How does a small helical protein grip a surface where greasy side chains lie among polar and charged ones? Burying hydrocarbon is generally favorable, but a polar group that gives up its water needs a new partner. That is the problem posed by a largely helical site on our target, a STAS/SEC14 domain-containing protein from Rufibacter.

The target's sequence: MKQDTILLQHTALYEITLHTLDQILKLNWVKPPSTADYRSGTLLFLDMIRQYNIKKIMSDNTHRGYPSPLELLWLSHRIIPVLCQTEVQQLAVVVPQDPNHARTLECCLMTSEVCYELQFFYTAADALDWLRKTPSHFNGKAVA

The starting design, an 85-residue minibinder: SSADIRKEIEDALDQIEELRDEISKMGDDDDDQFQIFDFKALIDFIKEALEEYDDFDDEEQEFLLDFAEKVLTKVEKYLKKARKK

Structure prediction before any mutation:
């Protein structure tokens, strides 16, 4: 079995995987969650970020569906700033497929001023490329 | 009080309504102006959430008002910079 990725958690609603070579932790919402399941899955992801000392994370929201105002406000107010109390340096967000849902998520998260790089992508492949660009350097600055 | 803060936010949103076209156009020609958020989308989101305000519990109401104040502060800062040019 090729061990480039390790499945750390799997439910009917989401998967958490570790990309071992790059030390990227990915949360993938495979179906739209309830608010309670969204909060619990997101908090578990945060716990694993701390447990594995992760510096590079991806949240894949392609199949998440509409993020309600309550879920977005909770995410923006509680989770996005708290990541500065971790070792996270980069957060890549893959936006929902629906353009209106994508725009809402992007706009709400961009109001946060954080100590790490936060960027949005249409695909997980582009997000992974961004997370991999400078594996020995900090992202967000051009390294000569 | 939270009721007073909510009213101040609603009044500020009404005052900004006439400026929404100007706000949305200021980043159109420069992709590096990503700090110029789509404030129209954020204002619409806040208005949508405020319509459901009474259905939120106290903690959720506090989060919404705090978020709205942060967005309005950024809009005000942006408008000050834009009008000095």
């Amino acid at each position: 079995m090729k061990q480039d990725t390790i499945l750390l958690q799997h439910t009917a609603l989401y998967e958490i995987t570790l990309h071992t070579l790059d030390q990227i932790l990915k949360l993938n919402w495979v179906k739209p969650p309830s608010t309670a399941d969204y909060r619990s899955g997101t908090l578990l992801f945060l716990d694993m970020i701390r447990q594995y000392n992760i510096k590079k994370i991806m949240s894949d929201n392609t199949h998440r569906g509409y993020p309600s105002p309550l879920e977005l406000l909770w995410l923006s107010h509680r989770i996005i700033p708290v990541l500065c109390q971790t070792e996270v340096q980069q957060l890549a967000v893959v936006v929902p497929q629906d353009p209106n849902h994508a725009r809402t998520l992007e706009c709400c998260l961009m109001t946060s001023e954080v100590c790490y790089e936060l960027q949005f992508f249409y695909t997980a492949a582009d997000a992974l490329d961004w997370l991999r660009k400078t594996p020995s350097h900090f992202n967000g600055k051009a390294v000569a | 009080s939270s009721a007073d803060i909510r009213k101040e936010i609603e009044d500020a949103l009404d005052q900004i309504e006439e400026l929404r076209d100007e706000i949305s156009k200021m980043g159109d020609d420069d992709d590096d102006q990503f700090q110029i958020f789509d404030f129209k989308a954020l204002i619409d989101f806040i208005k949508e959430a405020l319509e459901e305000y009474d259905d939120f519990d106290d903690e959720e109401q506090e989060f919404l008002l705090d978020f709205a104040e942060k967005v309005l502060t950024k809009v005000e800062k942006y408008l000050k910079k834009a009008r000095k040019k």

Every structure here is computed, and every verdict rests on a prediction of the interface rather than a measured affinity.

The binder presents its second and third helices to a patch that includes target P69, L73, H77, C108 and T111. Each mutant is made from, and compared with, the best binder so far, which we call the incumbent.

Q: Binder D66, in helix 3, lies against target H77 and hydrogen-bonds to it. What does D66Y do?

A: The modelled interaction is about as strong as before, and we keep the starting design. The tyrosine finds no steady partner, which suggests that the aspartate's hydrogen bond contributes little.

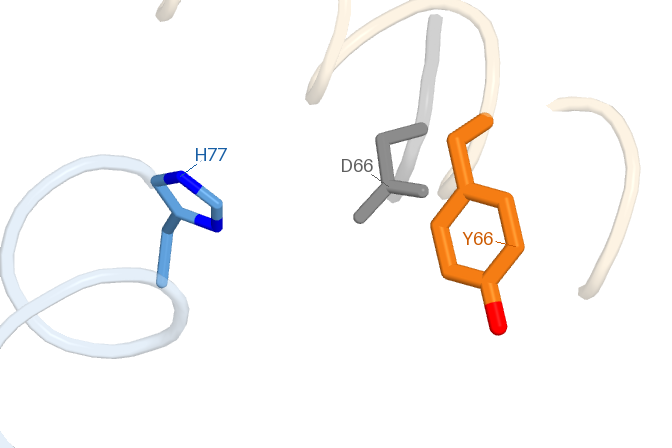
D66Y beside target H77, with the old side chain gray, the new one orange and target residues blue. Here and below, any dashes link polar atoms that lie close in one sampled model; the description keeps to bonds found in a majority of the models.

Q: Binder K70, also in helix 3, only grazes target H77. What follows from K70R?

A: The modelled interaction gets much stronger, and this mutant becomes the incumbent. The arginine rests against target T111 and hydrogen-bonds to S112. Since the charge is unchanged, the gain probably comes from the reach and hydrogen-bonding geometry of its guanidinium group.

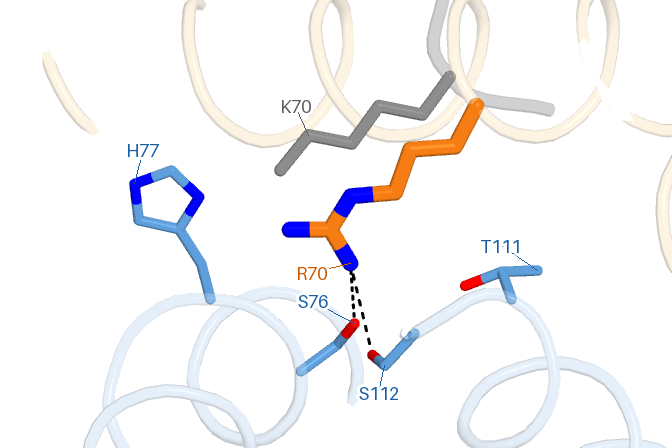
K70R with target S76, H77, T111 and S112.

Q: In helix 3, binder E60 forms a salt bridge with target R39 and touches L70. How does E60W fare?

A: It is predicted to destabilize the complex greatly. No reliable binding pose emerges, plausibly because tryptophan removes the charge pair and adds considerable bulk.

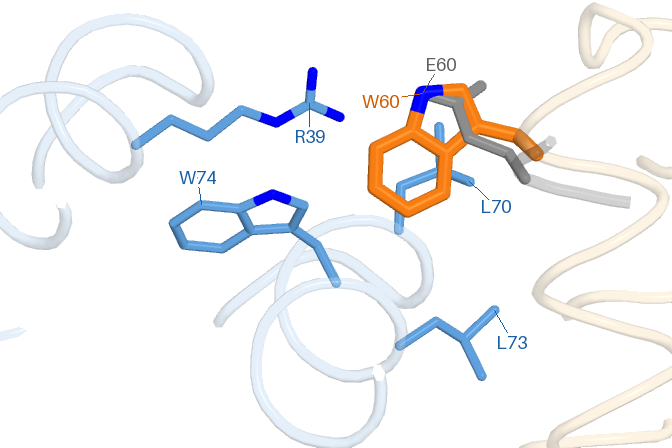
E60W with target R39, L70, L73 and W74.

Q: Binder K77, farther along helix 3, makes a salt bridge with target E113. What about K77G?

A: The modelled interaction gets weaker. Glycine holds no lasting contact with the target, and besides losing the bridge, it may loosen the helix.

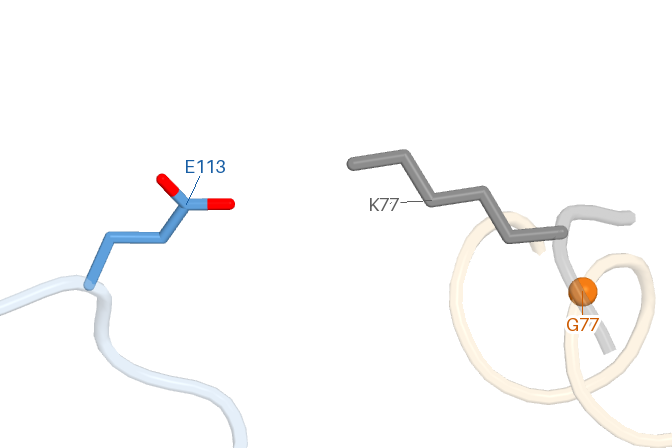
K77G beside target E113.

Q: In helix 2, binder E48 hydrogen-bonds to target Y66 and leans on P69. What happens when E48K reverses its charge?

A: A large destabilization is predicted. Lysine makes no steady contact, and binder F56 also loses its packing against target L73. A likely reason is that lysine cannot accept a hydrogen bond as glutamate can.

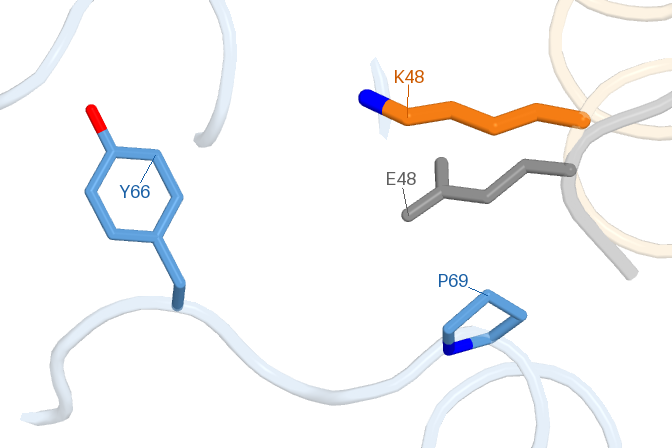
E48K with target Y66 and P69.

Q: Binder F37, in a loop, brushes target M110, while binder F45, in helix 2, nestles among target P69, L72, L73 and C108. What do F37Y and F45M do together?

A: The modelled interaction gets far weaker, and the binder's placement becomes uncertain. Losing the well-surrounded ring at position 45 is the likelier cause, though the pair cannot separate the two effects.

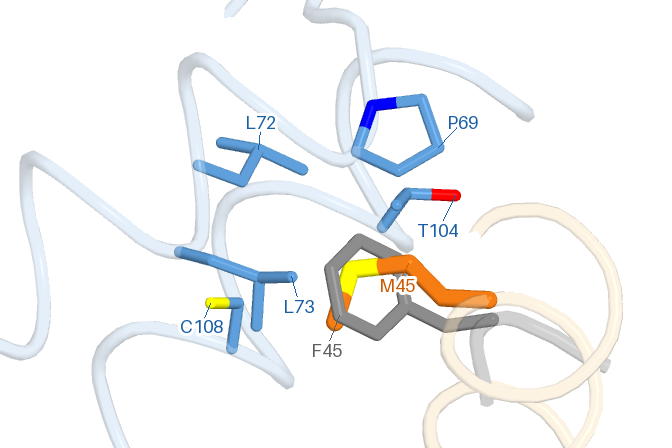
F45M among target P69, L72, L73, T104 and C108.

Q: The binder's loop residue D38 touches target R103 and C107, forming a salt bridge with the arginine. What comes of D38I?

A: This substitution is predicted to destabilize the complex. Isoleucine keeps the contact with target C107 but loses R103, so extra hydrocarbon seems a poor trade for the charge pair.

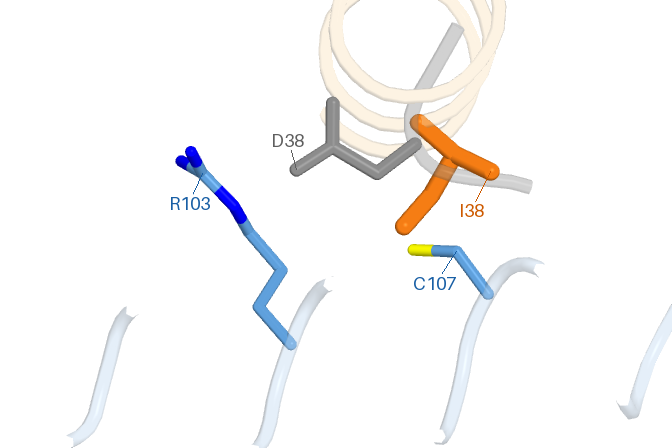
D38I with target R103 and C107.

Q: Binder L42, in helix 2, sits against target C107 and T111. What is the effect of L42F?

A: The modelled interaction gets much weaker. There is no dependable pose to inspect, but the rigid ring may be too large for a space that suits leucine.

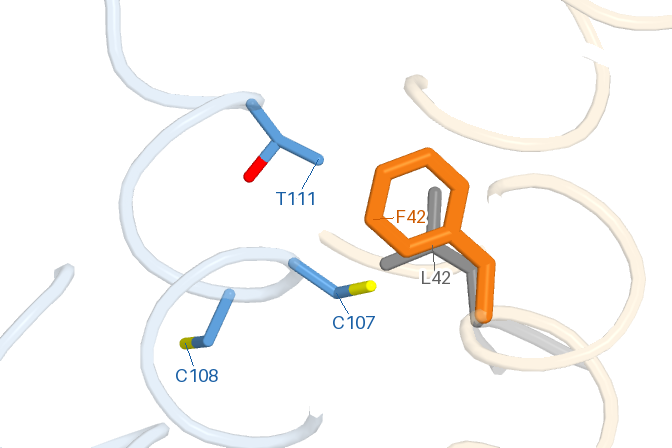
L42F with target C107, C108 and T111.

Q: Return to binder E60, paired with target R39 and touching L70. How does E60K compare with the incumbent?

A: It is predicted to destabilize the complex severely, and no convincing pose is found. Lysine may repel target R39, but since tryptophan also does badly, the common loss appears to be the salt bridge.

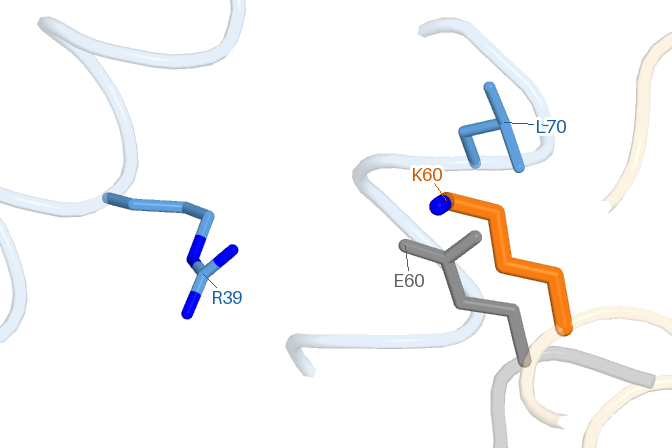
E60K with target R39 and L70.

Q: Binder R70 lies against target T111 and hydrogen-bonds to S112. What does R70N bring?

A: A far weaker modelled interaction, with no trustworthy pose. Asparagine can form hydrogen bonds, but it is probably too short to reach the arginine's partners.

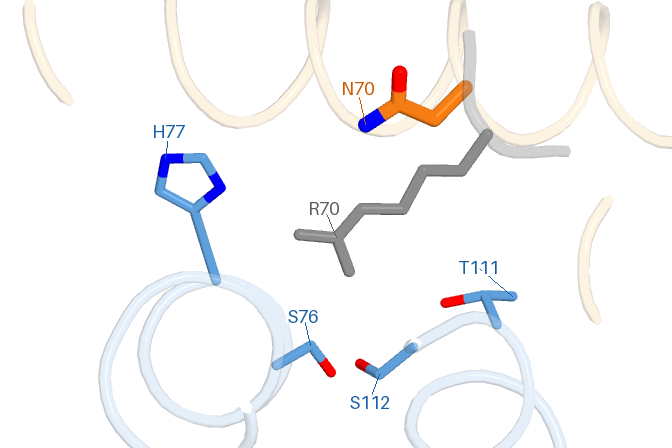
R70N with target S76, H77, T111 and S112.

Q: Binder A41, in helix 2, scarcely reaches target R103 and C107. What happens with A41T?

A: It is predicted to stabilize the complex, and joins K70R in the incumbent. Threonine packs against target R103, T104 and C107, apparently filling room that alanine leaves empty.

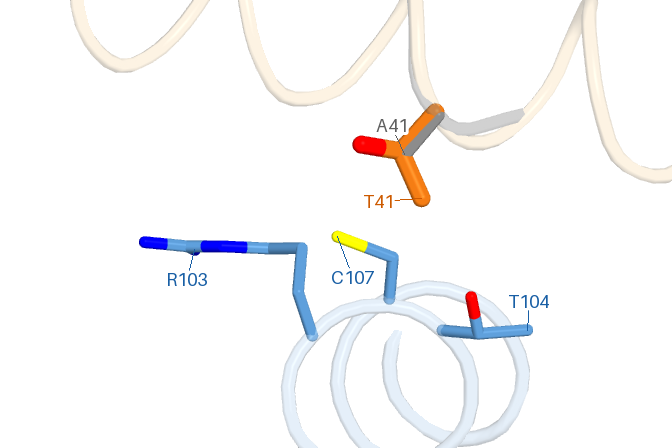
A41T with target R103, T104 and C107.

Q: The binder's loop residue F37 now just skims target R103. What about F37K?

A: Predicted stability is essentially unchanged, so the incumbent stays. Lysine has no steady partner, while binder E48 gains packing against target Y66 and binder A49 loses target P69. The ring at position 37 seems to add little.

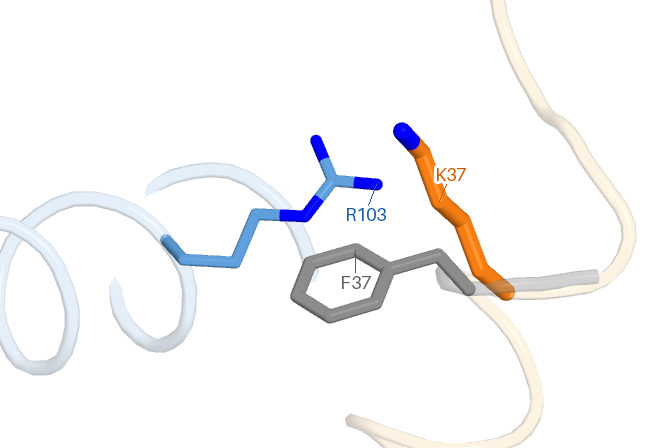
F37K beside target R103.

Q: Binder E60 still engages target R39 and L70, while binder R70 now touches target H77 and hydrogen-bonds to S112. Suppose we combine E60K and R70T?

A: The modelled interaction gets far weaker, and the binder cannot be placed with confidence. E60K was already very damaging alone, so we learn little about threonine.

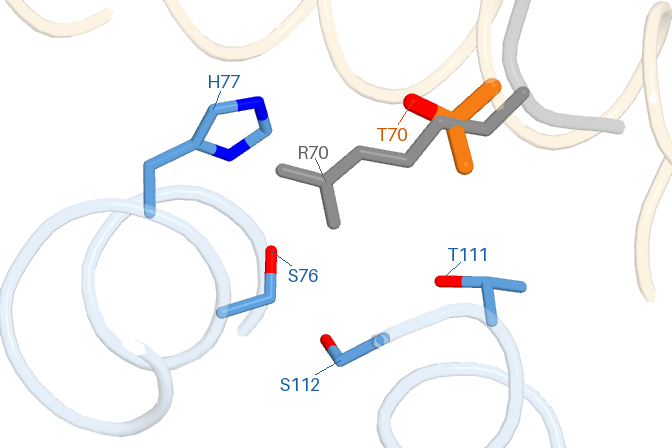
R70T laid onto the earlier design's pose, with target S76, H77, T111 and S112.

Q: Binder F56, in the loop between helices 2 and 3, covers target L70 and L73. What does F56I do?

A: It is predicted to destabilize the complex sharply. Isoleucine reaches only target L70, and binder E60 loses its own contact with that leucine. Spanning both leucines may require the broad ring.

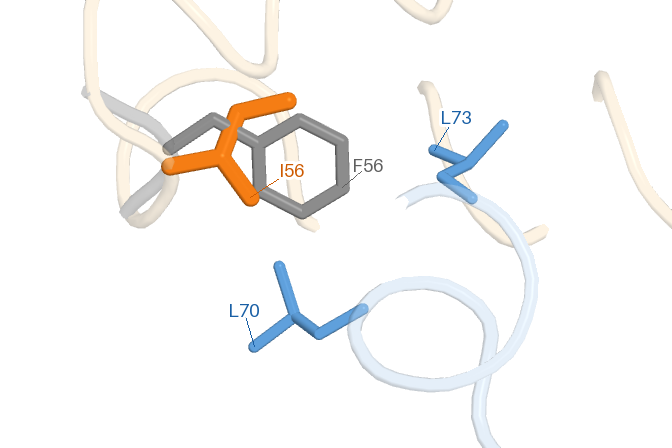
F56I with target L70 and L73.

Q: Binder F67, in helix 3, presses against target L73, C108 and T111. How does F67S fare?

A: The modelled interaction holds about level, and the incumbent is retained. Serine hydrogen-bonds to target H77, while binder F63 loses contact with target R78. The new bond may compensate, but the contacts do not really explain why so much packing can be spared.

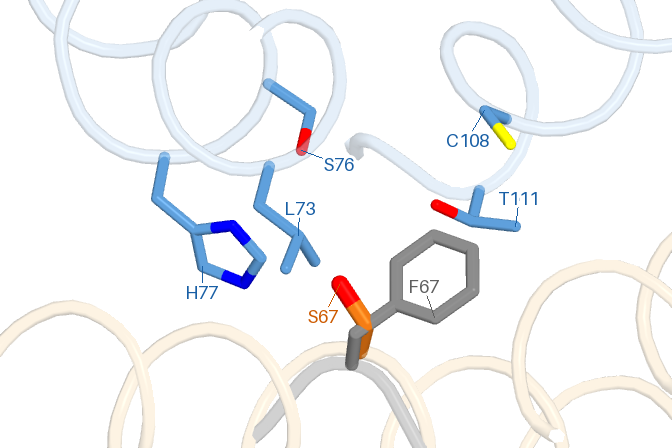
F67S with target L73, S76, H77, C108 and T111.

Q: Binder E52, in helix 2, hardly meets target P69. Binder F63, in helix 3, lies among target L73, W74, H77 and R78, with a backbone hydrogen bond to H77. What follows from E52Q with F63W?

A: The modelled interaction gets stronger, and both substitutions enter the incumbent. Glutamine settles against target P69, while tryptophan keeps all the phenylalanine's partners. The gain could reflect the new packing, the larger ring or both.

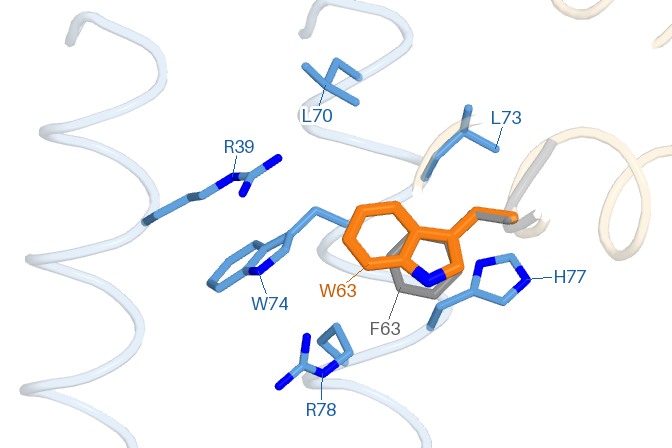
F63W with target R39, L70, L73, W74, H77 and R78.

Q: Binder F37 now has no steady contact, and binder L64, in helix 3, rests on target L73. What do F37E and L64A do together?

A: The pair is predicted to destabilize the complex. Glutamate finds no partner, alanine only grazes target L73, and binder T41 and A49 lose target T104 and P69, respectively. Since position 37 tolerated lysine, the trimmed leucine is the likelier cause, although the added negative charge could matter.

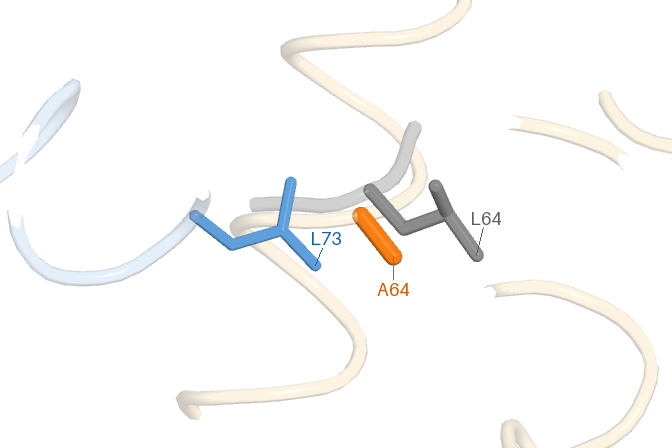
L64A beside target L73.

Q: Binder W63 contacts target L73, W74, H77 and R78, and binder R70 hydrogen-bonds to target S112. What comes of W63V with R70T?

A: The modelled interaction gets much weaker. Valine keeps only its packing with target L73 and H77, threonine has no steady contact, and binder D66 lets go of target H77. Both shortened side chains may contribute, in unknown shares.

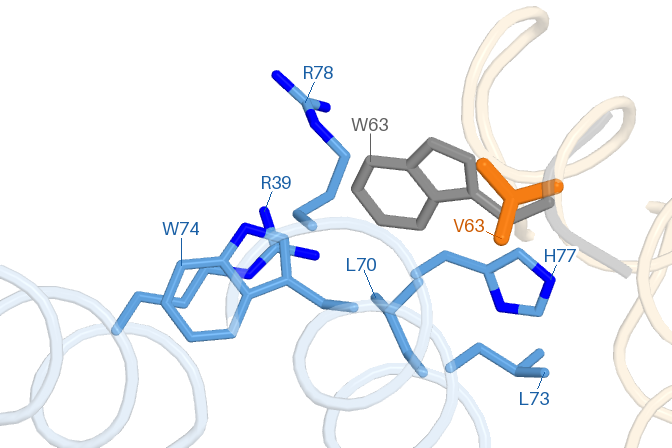
W63V with target R39, L70, L73, W74, H77 and R78.

Q: Binder K74, in helix 3, touches target T111. What is the effect of K74R?

A: Predicted stability stays about the same, and the substitution is not kept. Arginine hydrogen-bonds to the backbone of target M110, seemingly exchanging one contact for another of similar worth.

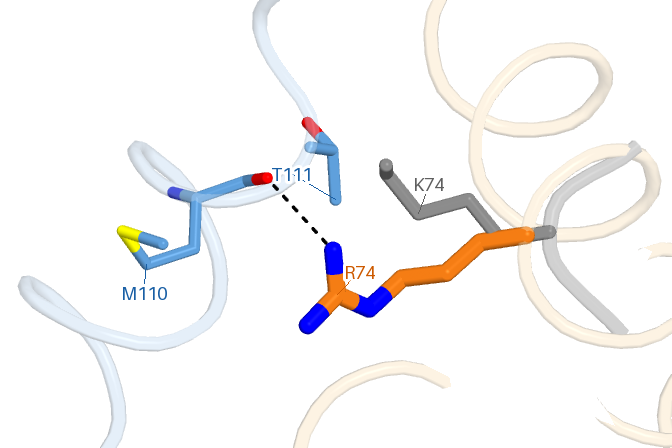
K74R with target M110 and T111.

The best design overall carries A41T, E52Q, F63W and K70R. Its interface is confidently predicted, and its modelled interaction is far stronger than the starting design's.

Its sequence: SSADIRKEIEDALDQIEELRDEISKMGDDDDDQFQIFDFKTLIDFIKEALEQYDDFDDEEQEWLLDFAERVLTKVEKYLKKARKK

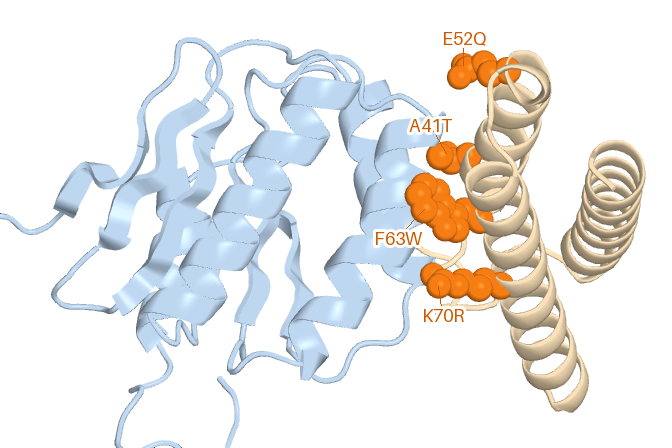
The final complex, with the target pale blue, the binder pale orange and side chains that differ from the start as orange spheres.

What, then, does this target want from a binder? Over its hydrophobic patch, the predictions favor closely fitted side chains: threonine at binder position 41 and leucine at 42, both near target C107, and phenylalanine at 56 across target L70 and L73. Paired substitutions give less certain support to phenylalanine at binder position 45, glutamine at 52, a large aromatic at 63 and leucine at 64.

Around that patch, the predictions favor matched polar partners. Arginine at binder position 70 reaches target S112, the binder's acidic D38, E48 and E60 meet target R103, Y66 and R39, respectively, and binder K77 is worth keeping, perhaps for target E113. Binder positions 37, 66, 67 and 74 each tolerate the single substitution tried there, so a visible contact need not be an essential one. The predictions argue against removing or reversing those acidic charges, shortening binder R70, enlarging L42 to a ring, giving up the ring of F56, or placing glycine at position 77.